# Design review: a minibinder against 7,8-dihydro-8-oxoguanine-triphosphatase

Target, 7,8-dihydro-8-oxoguanine-triphosphatase from the Bacteroidota/Chlorobiota group: MAKKERSIRFGVYAVLKYKDKYILIQKGKGPFKGRWDLPGGKIDFGETPLQTLKREVLEETGLKLATYKLLSVEAYTFDGKNEEYHHVGVMYEAEAKGIKGLKREPDGNDSYGAEVFTKKEMRKLKLTPLAKKSFERNLSWQKQKKYTDWNRTSRLRSV

Starting binder, 84 residues: GKLNEEDRKEFEEIVKMHEKLADDLTKAMENNDKESLEQIMEQLEEALGKLANFGRKSPPDPSDVIALLELFVAAANLIQDFLD

The predicted pose of the binder on its target:
């Protein structure tokens, strides 16, 4: 039968806030269907990460960004029935300009829609692996230590 | 699955971009040179885009790509904190 596909997925995602609340999308398909995820997606050919971020956030949530900055790289592996992949996300921290126009309804594709959560409500959600790792790193539970001696790692070479 | 010669050269060019940016960042930090830091930040965004687009080719072992992405983002974080 068909060989199990192996792939690497590179995407750009937002820890997206409006004031003290978080904007998440609900997965409509795939192994994490029904779980809450960060807005974002795969980089299209020729896009910068920031262009991808703005496009995907607008597409999935209807919202425009007021501020944004690079936050982290998060990754996980998935070994499923029909596919195996390494999912890598370039994460931004971002603030929405407003909440008016939020797309709360299914888009007929990969999303059941976006919603707004307080921090307390978000902690109770079933999150995708990428969202879970991002919030564990970026909320005060597991703050990532600042990289202060990065020069030692600049000698990384390709094999 | 295996990286061909063209892909290896592309990855090596991105590694060299990081090496140059790391040197430039060290100098700009030592000199408290905010203008240079802003220019380096723009170059990091470009390099990050190249690396992410390289990763779309699904290299057989993504560990080097992930490590290099982490280095680019760490440099960006340092600049962003310095400029705040």

The site is a sheet surface that includes target Phe10, Lys69 to Val73, Val88 and Tyr92, plus a loop region around target Trp150. The binder's second and third helices lie against the sheet, while its first and third meet Trp150. Nothing here is measured in a lab: every structure and every effect is a computational prediction. Each mutant is compared with the reference, the best design so far, which is initially the starting binder.

## 1. V73K

Relative to the reference, V73K is predicted to make the interaction much weaker. Binder Val73, on the third helix, packs against target Ser72 and Val73. The mutant has no reliable pose, probably because a long, charged lysine fits poorly where a compact hydrophobic group meets the sheet.

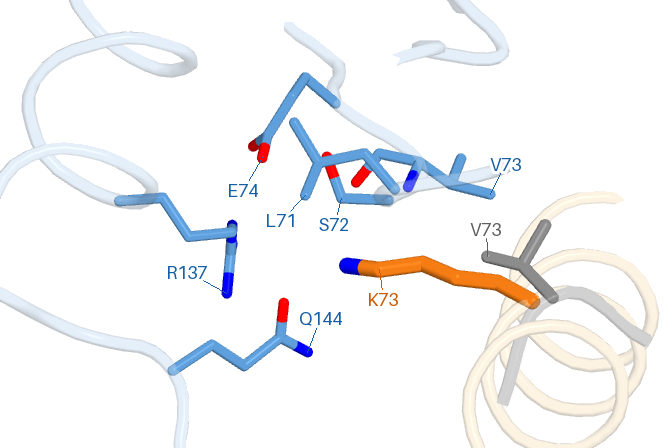
V73K (old side chain gray, new orange) is overlaid on the reference pose near target Leu71, Ser72 and Val73 (blue). Only one of the repeated predictions is pictured each time, with dashes for its possible hydrogen bonds; the text goes by what most predictions agree on, which may be fewer bonds.

## 2. A52E and L78V

Swapped into the reference, A52E and L78V leave predicted binding about the same. Binder Ala52, on the second helix, only grazes target Phe10 and Ile43, whereas the longer glutamate rests on target Ile43 and Val90. On the third helix, valine at 78 packs against target Tyr147, which leucine hardly reaches. Binder Leu48 loses target Pro49, so gains and losses may cancel. Neither mutation is kept.

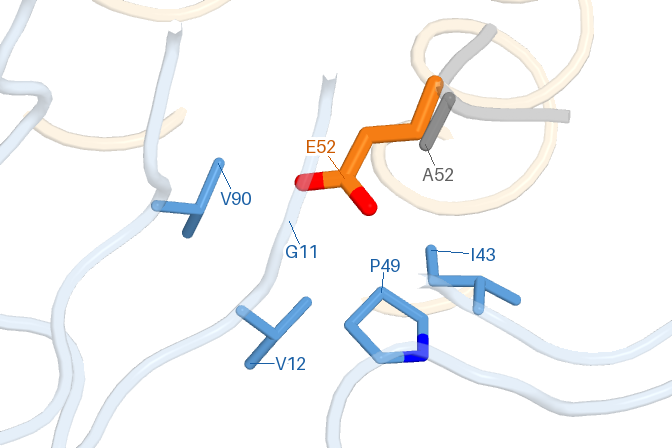
A52E is shown with target Ile43, Pro49 and Val90.

## 3. N53M and V73W

N53M with V73W yields a far looser binder in the prediction. Binder Asn53, on the second helix, merely brushes target Phe45 and Gly46, while binder Val73 sits directly on the sheet. No dependable pose emerges. Tryptophan may be too bulky for the valine's place, though the methionine could also contribute.

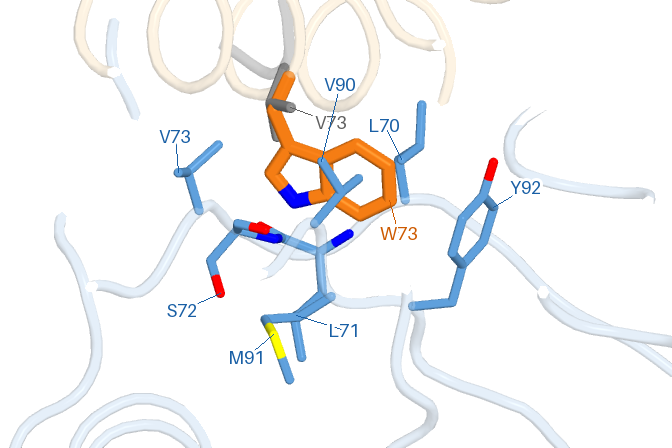
V73W is overlaid on the reference pose near target Ser72, Val73 and Val90.

## 4. E45Y and I66L

Should E45Y and I66L be made, recognition of the target is expected to deteriorate sharply. Binder Glu45, on the second helix, hydrogen-bonds to target Tyr92, and binder Ile66, on the third, packs against target His86 and Val88. The mutant cannot be placed with confidence. Removing the carboxylate or shifting the hydrophobic side chain's branch point could each be responsible.

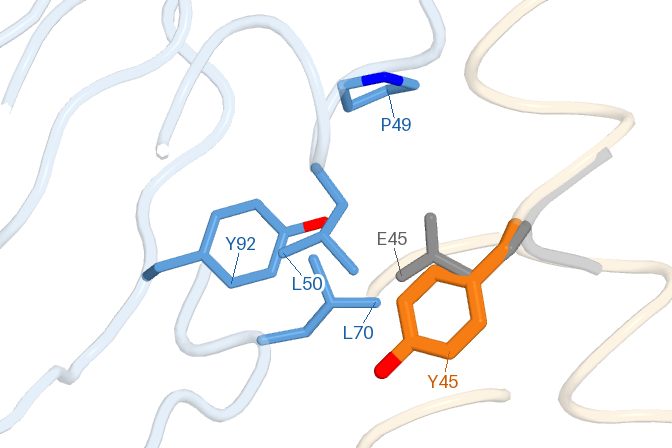
E45Y is shown with target Pro49, Leu50, Leu70 and Tyr92.

## 5. E45G and P62A

Applied to the reference, E45G and P62A strongly disfavor predicted binding, leaving the pose uncertain. Glycine has no side chain to bond to target Tyr92 and tends to destabilize helices. Alanine removes the ring that binder Pro62, early in the third helix, sets against target Ile8 and His86. Either loss could matter.

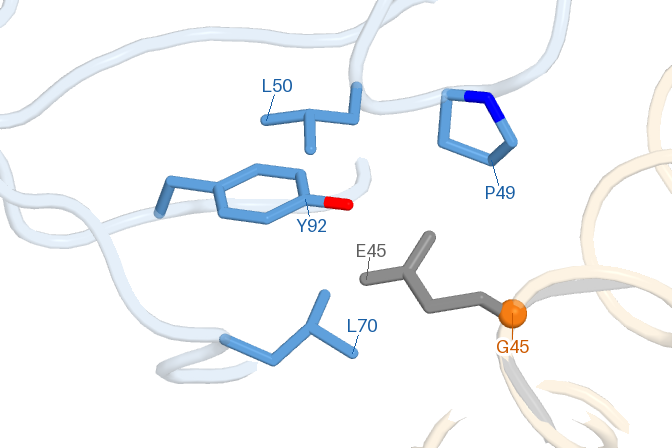
E45G is overlaid on the reference pose near target Leu50 and Tyr92.

## 6. E45Y and E70D

The E45Y, E70D mutant should, by prediction, bind far less tightly than the reference. Tyrosine again replaces the carboxylate that bonds to target Tyr92, and aspartate shortens binder Glu70, which lies against target Val73. No credible pose results. Two poor results with E45Y cast suspicion on it without clearing its partners.

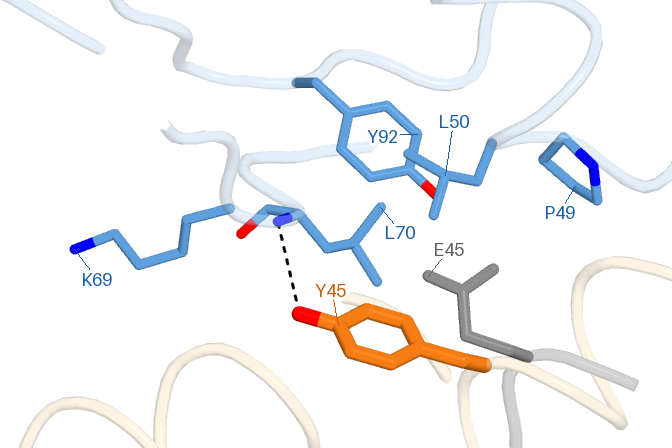
E45Y is shown with target Leu50, Lys69, Leu70 and Tyr92.

## 7. E45L and N53Y

Relative to the reference, E45L and N53Y make the modelled interaction much weaker, with no trustworthy pose. Leucine cannot accept a hydrogen bond from target Tyr92, and tyrosine adds bulk at binder position 53. Aromatic, tiny and aliphatic replacements of binder Glu45 all fare badly, suggesting that its polar contact matters, although none is tested alone.

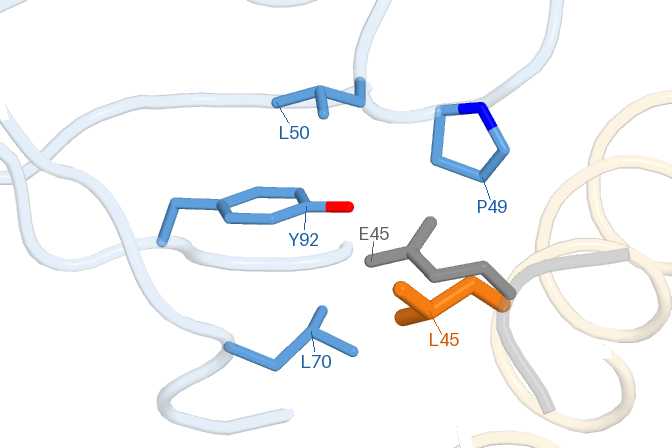
E45L is overlaid on the reference pose near target Leu50 and Tyr92.

## 8. A22L and A76F

Swapped into the reference, A22L and A76F severely impair predicted binding. Binder Ala22, on the first helix, touches target Trp150, and binder Ala76, on the third, touches target Leu70. The mutant has no reliable placement. Where a methyl group already reaches the target, a larger side chain may force the surfaces apart.

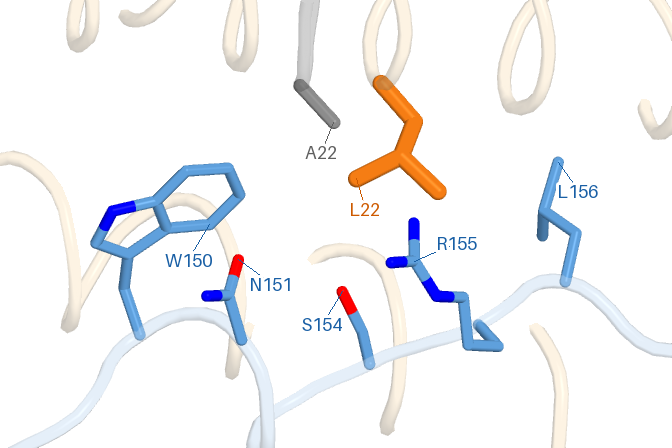
A22L is shown with target Trp150, Asn151 and Ser154.

## 9. L68I and A74V

L68I and A74V, applied to this binder, yield a much looser complex in the prediction, with no convincing pose. The old contacts do not explain this: binder Leu68 scarcely meets target Leu156, and binder Ala74 has no consistent target contact. Both replacements are beta-branched, which might disturb the third helix.

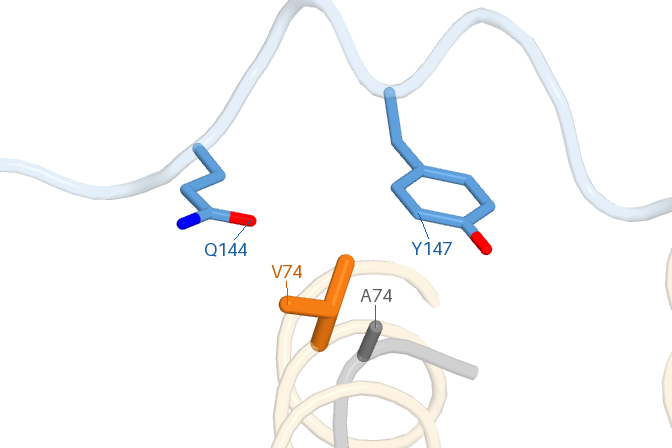
A74V is shown with target Gln144 and Tyr147.

## 10. H18L and V73Q

Should H18L and V73Q be made, predicted recognition deteriorates greatly and the pose becomes uncertain. Leucine removes the ring that binder His18, on the first helix, holds against target Trp150 and Ser154. Glutamine puts a polar group against target Ser72 and Val73. Like lysine and tryptophan, it may be too large here, though H18L could share the blame.

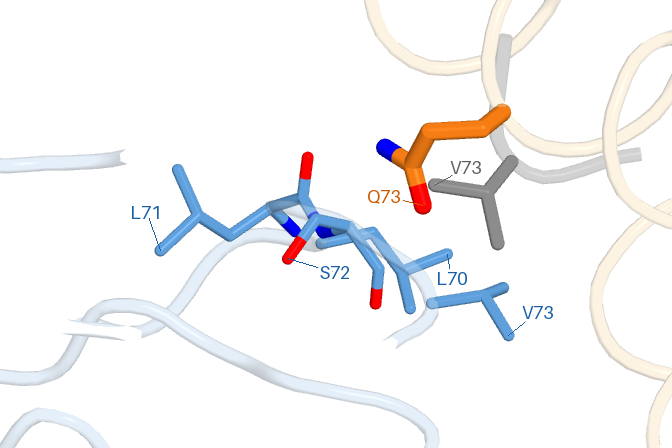
V73Q is overlaid on the reference pose near target Leu70, Ser72 and Val73.

## 11. R56Q

Applied to the reference, R56Q favors predicted binding. Binder Arg56, on the second helix, hydrogen-bonds to the backbone of target Ile43, whereas glutamine packs against target Phe10. Elsewhere, binder His18 gains a hydrogen bond to target Tyr147, and binder Ala75 packs against the same residue. The shorter, neutral side chain may let the binder settle better, perhaps also avoiding repulsion from target Lys42. This mutant becomes the reference.

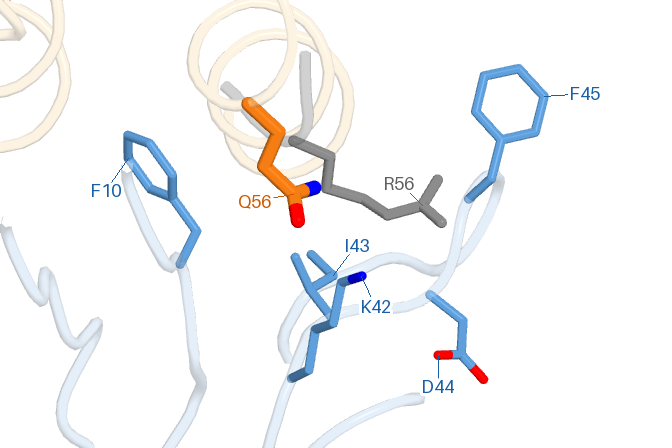
R56Q is shown with target Phe10, Lys42 and Ile43.

## 12. A52G and L69A

The A52G, L69A mutant is expected to bind more tightly than the reference. Binder Ala52 now packs against target Phe10 and Ile43, and glycine largely withdraws from both. Alanine at binder position 69, on the third helix, keeps leucine's partners, target Phe10 and Val73.

Binder Gln56 gains a hydrogen bond to the backbone of target Phe10, while binder Leu48 and Ile66 reach target Val90 and Ala75, respectively. Binder His18 and Leu25 lose target Tyr147, and binder Leu68 loses target Leu156. Trimming may bring the helices closer to the sheet, but neither mutation can be credited alone. Both are carried forward.

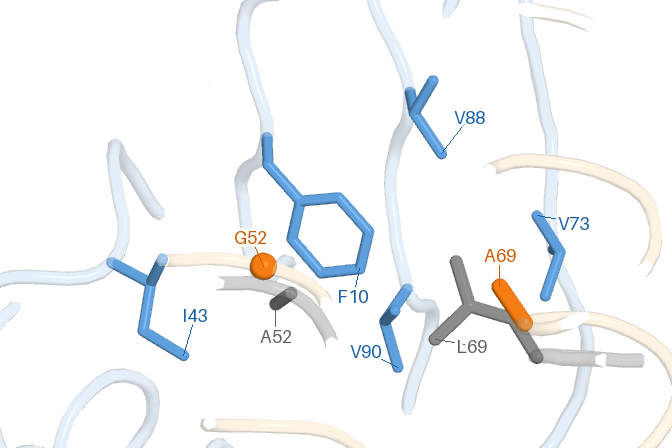
L69A and A52G are shown with target Phe10, Ile43 and Val73.

## 13. P60A and N77R

Relative to the reference, P60A and N77R make the predicted interaction stronger. In the binder loop before the third helix, alanine gives up most of Pro60's contact with target Ile8. Binder Asn77, now bonded to the backbone of target Leu70, becomes an arginine that bonds to the backbone of target Leu71 and packs against that residue. Binder Leu68 regains target Leu156, and binder Val73 adds target Leu70. Arginine's long stem and polar tip plausibly suit this strand, though the loop change may also help. Both mutations join the reference.

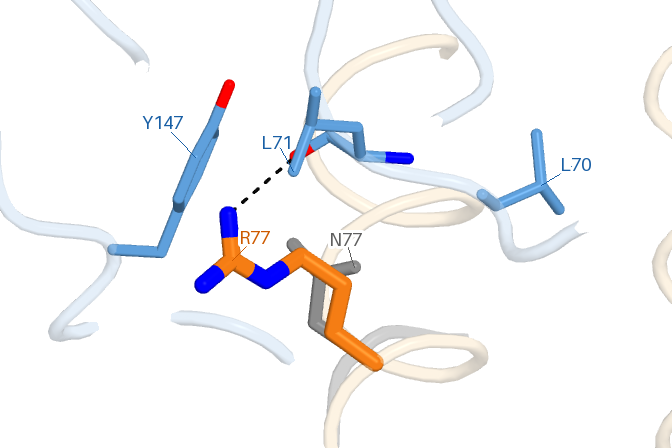
N77R is shown with target Leu70, Leu71 and Tyr147.

## 14. M41K and N53E

Swapped into the reference, M41K and N53E impair predicted binding. Binder Met41, on the second helix, packs against target Leu70, but lysine makes no lasting contact. Glutamate at 53 keeps the asparagine's current packing on target Phe45 and adds a hydrogen bond to the backbone of target Gly46.

Binder Arg77 picks up target Leu70, but binder Ala22 and Leu25 lose target Trp150, and binder Glu45 loses a bond to the backbone of target Leu50. The losses apparently outweigh the gains, and the reference stands.

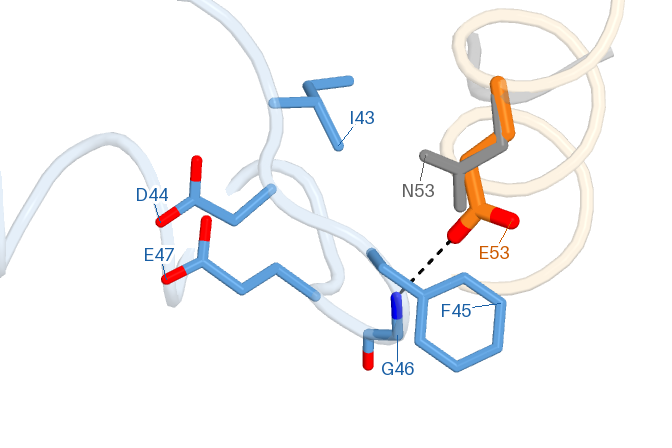
N53E is shown with target Phe45, Gly46 and Glu47.

## 15. Q80R and D84E

Q80R with D84E yields a looser binder in the prediction. Binder Gln80, late in the third helix, packs against target Lys69 and Leu70 and bonds to the latter's backbone. Arginine keeps that bond and the Lys69 contact, but loses the Leu70 packing, as does binder Met41. Glutamate preserves binder Asp84's salt bridge to target Lys69. Poorer coverage of target Leu70 is a likely cause, and neither mutation is kept.

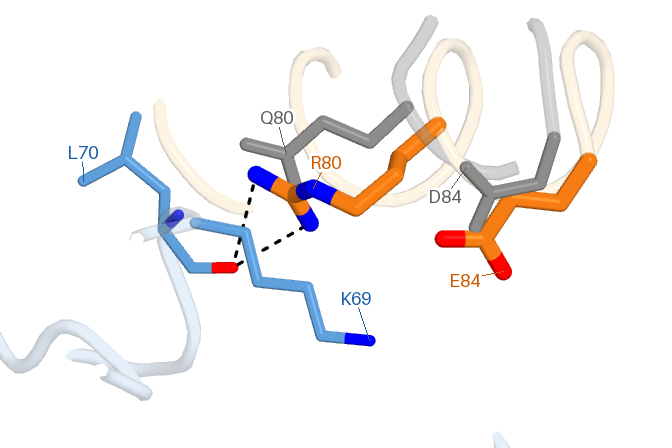
Q80R and D84E are shown with target Lys69 and Leu70.

## 16. N53I and Q80K

Should N53I and Q80K be made, recognition is predicted to deteriorate sharply. Isoleucine at 53 trades target Phe45 for target Ile43, and lysine at 80 holds none of glutamine's contacts. Binder Met41 loses target Leu70, binder Gln56 its bond to target Phe10, and binder Asp84 its salt bridge. A positive charge beside target Lys69 could contribute both here and with Q80R, although neither mutation is isolated. The reference is unchanged.

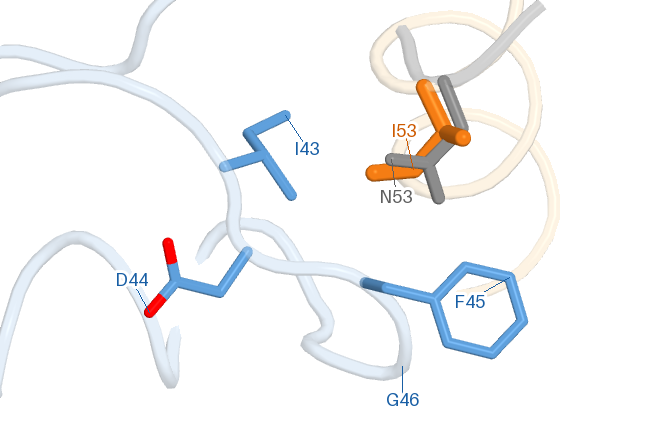
N53I is shown with target Ile43, Phe45 and Gly46.

## The best design

The best design is mutant 13, which carries A52G, R56Q, P60A, L69A and N77R. It has a confidently modelled interface and is predicted to bind far better than the starting binder.

Final sequence: GKLNEEDRKEFEEIVKMHEKLADDLTKAMENNDKESLEQIMEQLEEALGKLGNFGQKSPADPSDVIALAELFVAAARLIQDFLD

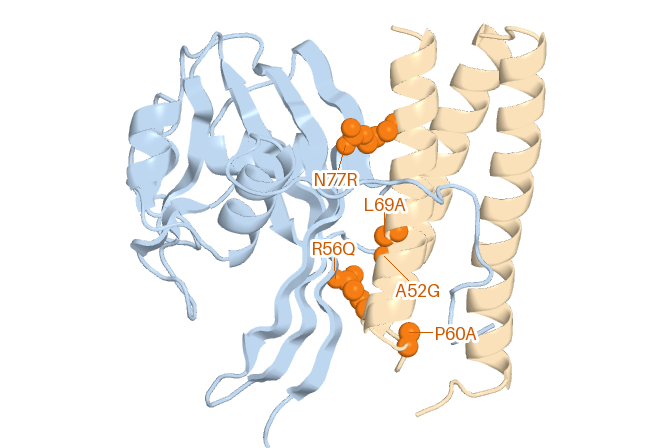
The final complex shows the target in pale blue and the binder in pale orange, with side chains that differ from the start as orange spheres.

## What this target wants

The predictions favor compact side chains against the sheet: binder Val73 on target Leu70, Ser72 and Val73, binder Ala76 on target Leu70, and the Gly52 and Ala69 pair near target Phe10. Position 52 may be permissive, since glutamate is tolerated there alongside L78V. Hydrophobic binder Met41, Leu48, Pro62, Val65 and Ile66 extend the packing, while binder His18, Ala22, Leu25, Leu71, Ala75 and Leu78 surround target Trp150.

Around this packing, the predictions favor polar groups that reach specific partners. Binder Gln56, the only improvement made by a single mutation, bonds to the backbone of target Phe10 and Ile43 in the final model. Binder Glu45 bonds to target Tyr92 and the Leu50 backbone, binder Arg77 and Gln80 to the backbone of target Leu71 and Leu70, and binder Asp84 pairs with target Lys69.

They most directly disfavor lysine at binder position 73. On evidence from paired mutations, they also argue against other large residues there, replacing Glu45, enlarging Ala22 and Ala76 together, combining beta-branched residues at 68 and 74, and placing positive charge at 41 or 80.